Client: Here is the target, an actinomycete MarR family transcriptional regulator: MTDAADLELARVLEQLVRVVRRLATEGELSLPAAAALSRLVHGGPSRLTDLAASEGVSQPGMTQLVTTLERAGLVTRAPSPDDGRVVLVSATADGEALIGRRRTERADALRRLLDQLSPDDRGAVRRATPALDRLTSLGQSATTPRTTTPRTTTGDPQ

And the starting minibinder: MDELERLQREYNRLWREYLSGEISSEEGIRRMYEVIAKYRASDSEVARNRAERFYQQLTRYASQ

Backbone model:
Amino acid sequence: MTDAADLELARVLEQLVRVVRRLATEGELSLPAAAALSRLVHGGPSRLTDLAASEGVSQPGMTQLVTTLERAGLVTRAPSPDDGRVVLVSATADGEALIGRRRTERADALRRLLDQLSPDDRGAVRRATPALDRLTSLGQSATTPRTTTPRTTTGDPQ
Amino acid sequence: MDELERLQREYNRLWREYLSGEISSEEGIRRMYEVIAKYRASDSEVARNRAERFYQQLTRYASQ
């Protein structure tokens, strides 16, 4: 077991995630569909199998979510122009706009909470952002299967 | 933040143009690398971290 500070951090982060999720406003997208769309908007295009792995959803489940998003005009599936065997799911302009609106609404709601903190605490939270982003990246890398690592033995530019 | 949002917008736009064929494959890939390189030098650590992830993604999916 880690020390008491690590346990408290884990508890606080878990509760903070719940608060932030409630700051997400309306939108008829299910939570899994919104998460998948957000991943595509912020992380760029993805193979369906990679998206399923990163979101912790079965491949059939992710296929269904992507189909729903595609019917709503929020994502597209397209073969890569350079390699038709590579089919990528990507966010459309409408999908990007939807996530952008939700992000703005969430940021505004979060700002109202931050305004209730002391100036020192508000500053501390803002200064922690790069470290939290790095922590998130480490966690995402730990859940990515190794078979999704790029193969760069041929055709690598530069 | 302004830097991160600009990076995401520019990168996503280029991917849309590349996948739709609005831009040649060669030009699309080149421009995506240029955007990534620009933000790898950003003053924003968050933007630099994201650009590095985009670099890895681009080499993975569009390296032919």

How does it sit?

Consultant: The binder's first helix lies against target Val41, His42, Pro45 and Glu96. Its third runs from target Pro130 past Gly43 to Asp50. All structures and outcomes here are computed predictions of the interface, not measurements.

Client: What does Val46Leu do? That valine, in the third helix, rests on target Pro130.

Consultant: Predicted binding is weaker. The mutant has no reliable pose, so contacts cannot say why.

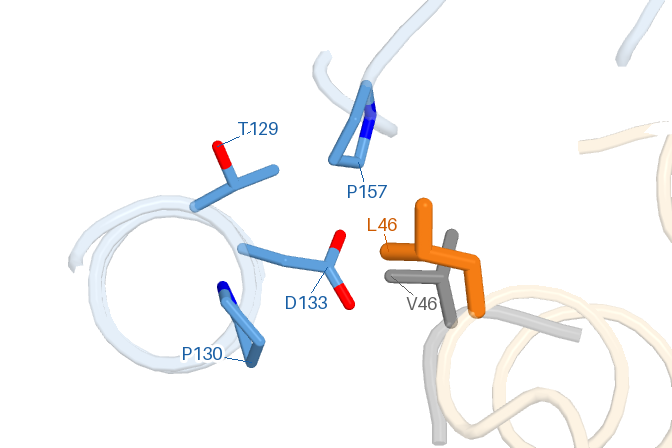
Val46Leu near target Thr129, Pro130 and Asp133, with the old side chain gray, the new orange and the target blue. Each close-up shows one of several predicted models, with close polar atoms joined by dashes; some don't hold up in repeat predictions, and the text doesn't count them.

Client: And Val46Leu with Ala47Val and Ala62Val? Ala47 has no steady partner, and Ala62 grazes target Asp82.

Consultant: This mutant is also predicted to bind worse, with an uncertain pose. The added valines don't rescue the leucine.

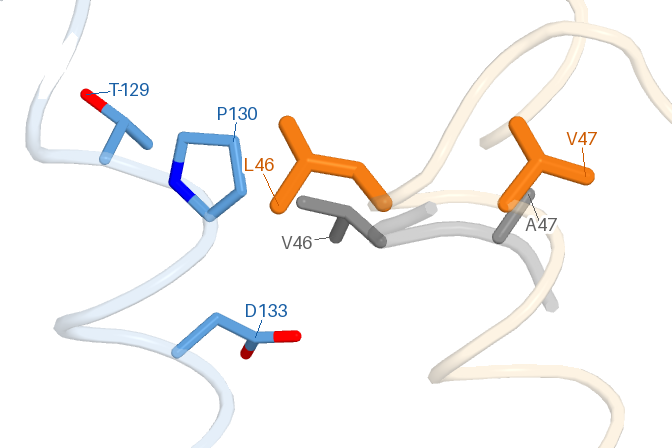
Val46Leu and Ala47Val near target Thr129, Pro130 and Asp133.

Client: What about Ala62Val with Ser20Ala and Tyr39Met, whose original residues, in the first and second helices, make no lasting target contact?

Consultant: Weaker predicted binding, and no dependable placement. No single edit can be blamed.

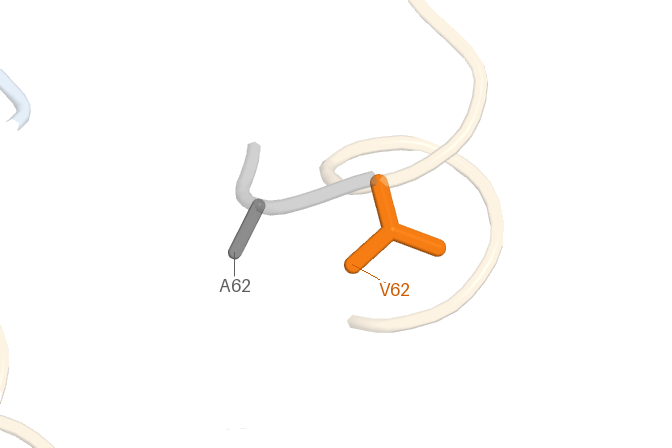
Ala62Val, with no target residue close enough to draw.

Client: Asn12Asp? This first-helix asparagine hydrogen-bonds to target Glu96 and the backbone of Val41.

Consultant: It is predicted to bind far worse, and the pose becomes unreliable. Aspartate probably fails because it lacks the amide's hydrogen-bond donor and brings negative charge beside target Glu96.

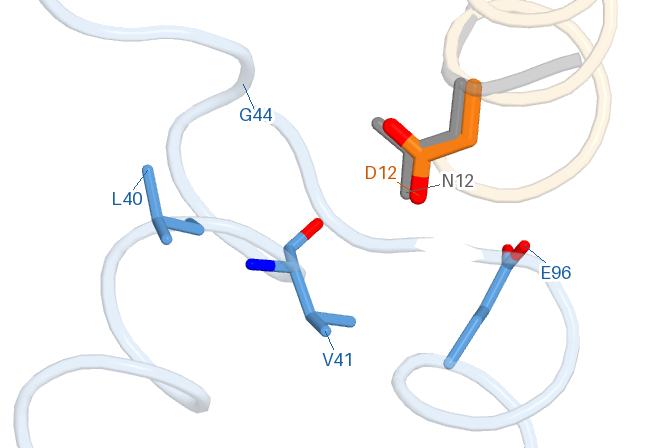
Asn12Asp laid onto the earlier pose, near target Leu40, Val41, Gly44 and Glu96.

Client: Gln57Leu? The glutamine lies on target Gly44 and hydrogen-bonds to the backbone of Gly43 and Pro45.

Consultant: Predicted binding is about the same. Leucine gives up those bonds but packs against target Gly44 and Pro45, which may compensate, while nearby contacts reshuffle. The starting design remains the running best.

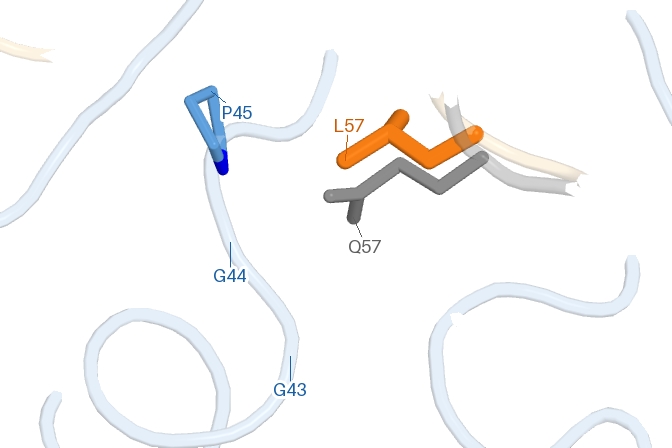
Gln57Leu near target Gly43, Gly44 and Pro45.

Client: Arg50Glu, where the arginine only brushes target His42 and Asp133?

Consultant: Predicted binding is far weaker, with no trustworthy pose. Reversing the charge near target Asp133 may create repulsion.

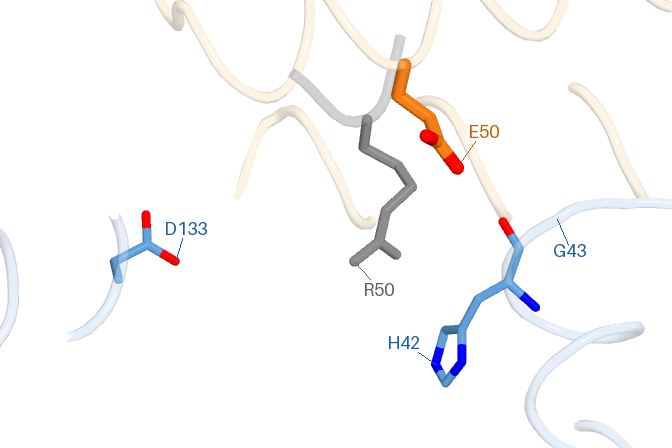
Arg50Glu near target His42, Gly43 and Asp133.

Client: Trp15Tyr? The tryptophan sits against target Pro45 and Leu88.

Consultant: The mutant is predicted to bind much worse and has no settled placement. Tyrosine's smaller, more polar ring presumably covers that hydrophobic patch less well.

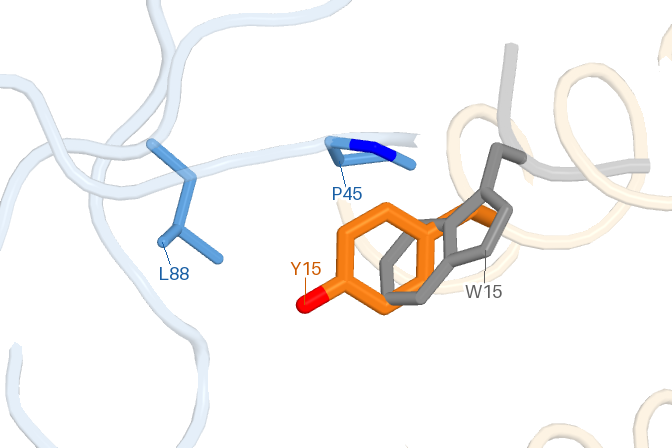
Trp15Tyr near target Pro45 and Leu88.

Client: Suppose Ser20Ala and Tyr39Met come with Glu22Lys, in a binder loop. None of the old residues steadily touches the target.

Consultant: Predicted binding is stronger, and all three carry forward as the running best. The new residues make no steady contact either, and binder Tyr18 loses its hydrogen bond to target Ser80, so contacts don't explain the gain. Folding or overall charge could matter, but no edit is isolated.

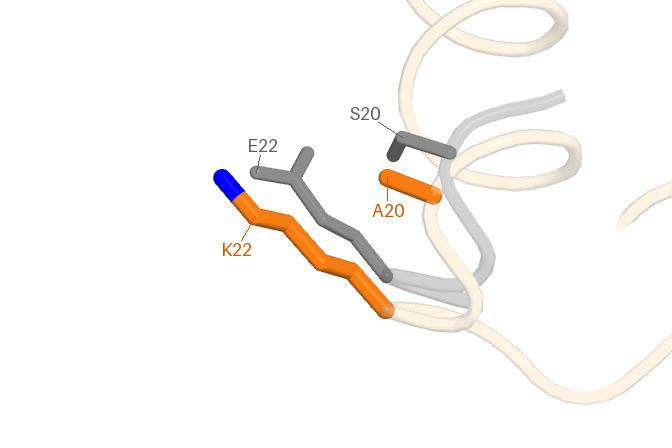
Ser20Ala and Glu22Lys, with no target residue close enough to draw.

Client: And Val46Leu on this running best, where the valine just grazes target Asp133?

Consultant: Here it is predicted to bind better, and it is kept. Leucine packs against target Thr129, Pro130 and Asp133. Its extra reach may help, but since the same edit hurt the starting design, the benefit seems to depend on the surrounding sequence.

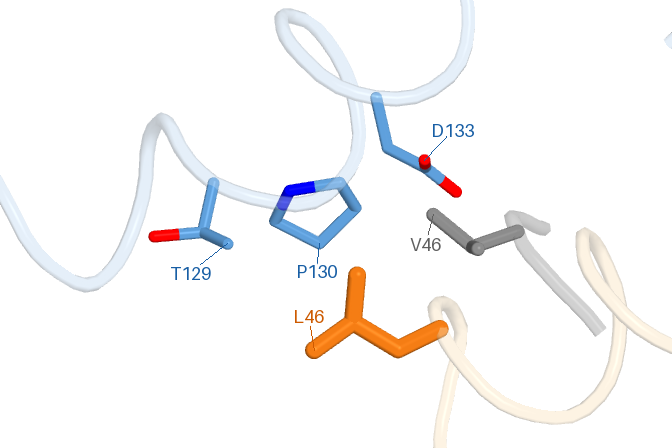
Val46Leu near target Thr129, Pro130 and Asp133.

Client: Phe54Met? That third-helix ring covers target His42 and Gly43.

Consultant: Predicted binding is weaker. Methionine hardly reaches target His42, the pose shifts, and binder Asn12 loses its bond to target Val41. A flexible chain seems a poor substitute for a flat ring here.

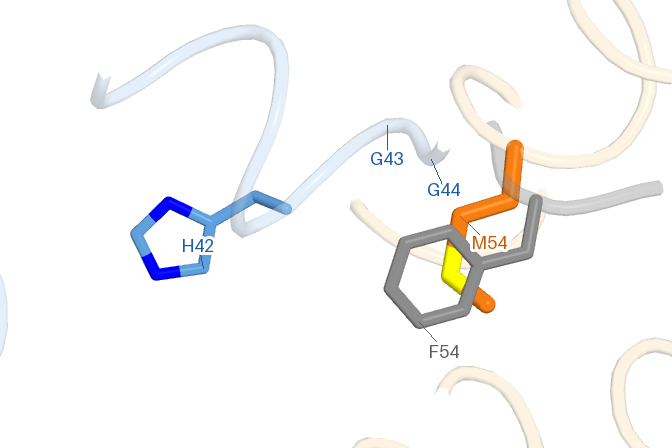
Phe54Met near target His42, Gly43 and Gly44.

Client: Gln57Lys? The glutamine currently rests on target Gly44 and bonds to the backbone of Pro45.

Consultant: It is predicted to bind worse, although lysine hydrogen-bonds to the backbone of target Gly43, Gly44 and Pro45. The contacts don't account for that. Since neutral leucine was tolerated, partly burying a charge may be the cost.

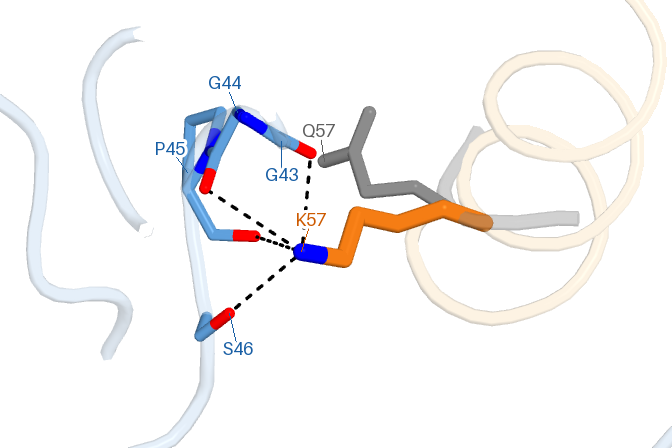
Gln57Lys near target Gly43, Gly44, Pro45 and Ser46.

Client: Arg9Met, where the first-helix arginine lightly touches target Glu96?

Consultant: Predicted binding is essentially unchanged, so the arginine stays. Methionine makes similarly light contact, suggesting that the charge contributes little.

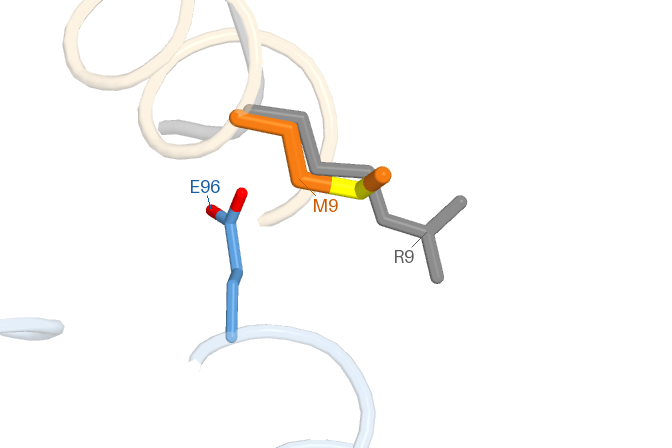
Arg9Met near target Glu96.

Client: What about Gln8Phe, Glu45Lys and Ser63Asn together? Gln8 skims target Val41, His42 and Glu96, and Ser63 skims Asp82. Binder Glu45 rests on target Pro130 and forms a salt bridge with Arg134.

Consultant: Predicted binding is much weaker, without a credible pose. Lysine facing target Arg134 would turn attraction into repulsion, but the other edits could contribute too.

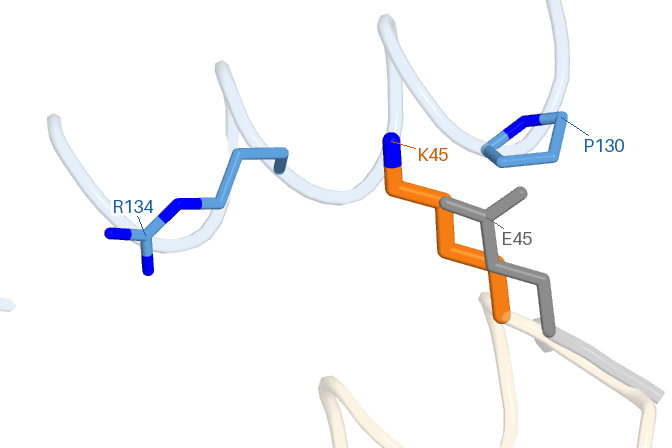
Glu45Lys near target Pro130 and Arg134.

Client: Ala47Val alone? That alanine still has no steady target partner.

Consultant: This mutant is predicted to bind better and becomes the running best. Valine makes no steady contact either, but binder Gln8 now packs on target Val41, and binder Arg53 trades its salt bridge with target Asp133 for a hydrogen bond to Gln140. The effect is probably indirect, perhaps through helix packing.

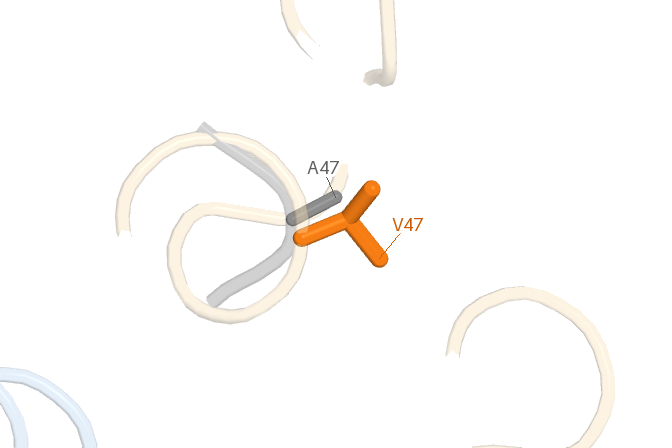
Ala47Val, with no target residue close enough to draw.

Client: Arg50His, with the arginine now lying against target His42?

Consultant: Far weaker predicted binding. Histidine hydrogen-bonds to the backbone of target His42, but binder Gln8 and Asn12 lose packing on target Val41 and Glu96, respectively. Taken with the glutamate mutant, this suggests that arginine's length, positive charge or both matter.

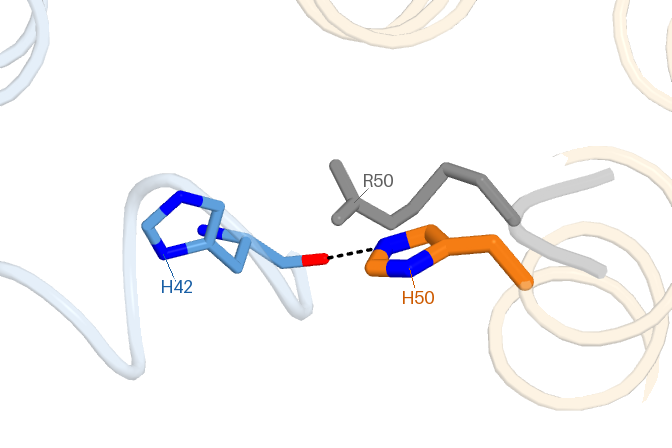
Arg50His near target His42.

Client: Ser63His? That serine, near the binder's end, just brushes target Asp82.

Consultant: Predicted binding stays about level, and the edit isn't kept. Histidine finds no steady partner, though binder Tyr61 gains a bond to the backbone of target Arg47. The position seems peripheral.

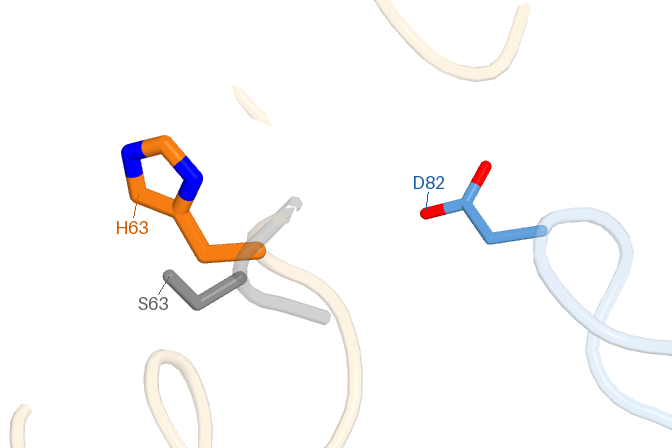
Ser63His near target Asp82.

Client: Phe54Thr, replacing the ring on target His42 and Gly43?

Consultant: It is predicted to bind far worse. Threonine scarcely touches target His42, and binder Arg9 and Arg16 lose packing in the target's Thr92 to Glu96 region. As with methionine, losing the ring appears to loosen the first helix's contacts too.

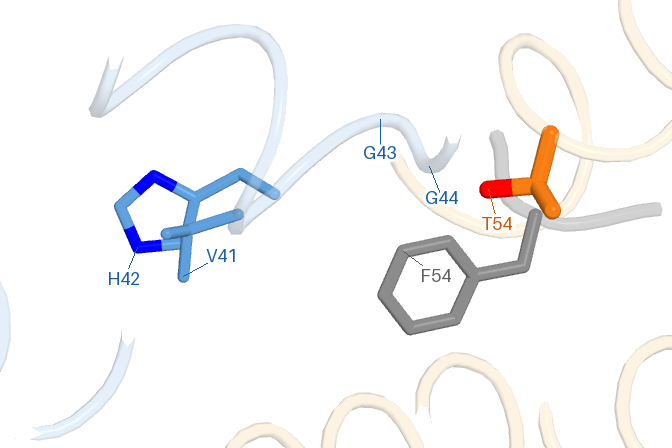
Phe54Thr near target Val41, His42, Gly43 and Gly44.

Client: Which design is best overall?

Consultant: The one carrying Ser20Ala, Glu22Lys, Tyr39Met, Val46Leu and Ala47Val. It is predicted to bind far better than the start, with a confidently modelled interface: MDELERLQREYNRLWREYLAGKISSEEGIRRMYEVIAKMRASDSELVRNRAERFYQQLTRYASQ

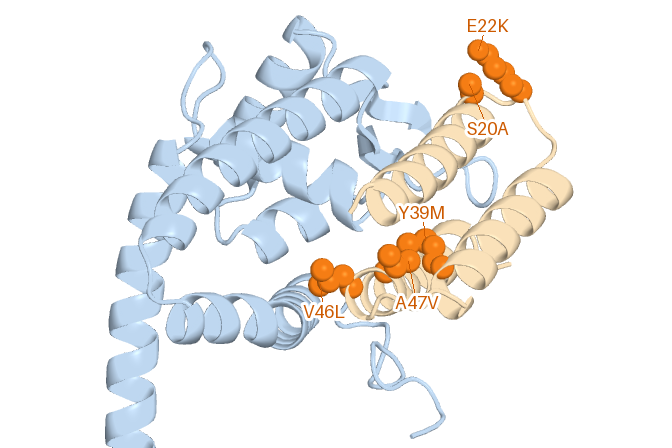
The final complex, with the target pale blue, the binder pale orange and the side chains that differ from the start as orange spheres.

Client: So what does this target want from a binder?

Consultant: The predictions favor close coverage of the target's Val41 to Pro45 stretch. On the binder, that means a hydrogen-bonding amide at 12, a large aromatic at 15, a flat ring at 54 and arginine at 50. Position 57 accepts glutamine or leucine. Leucine at 46 suits the surface around target Thr129 and Asp133, though only in the later background.

Around that core, the model retains salt bridges from binder Glu5, Arg16, Glu45 and Arg60 to target Arg103, Glu96, Arg134 and Asp50, respectively, plus binder Tyr61 against target Ser46, Arg47 and Leu88. None of those was tested alone. Binder positions 9 and 63 look tolerant, and residues without target contact, such as Val47, can still help.

The predictions disfavor acids at binder positions 12 and 50, histidine at 50, lysine at 57 and smaller side chains at 15 and 54, even where the replacement adds hydrogen bonds.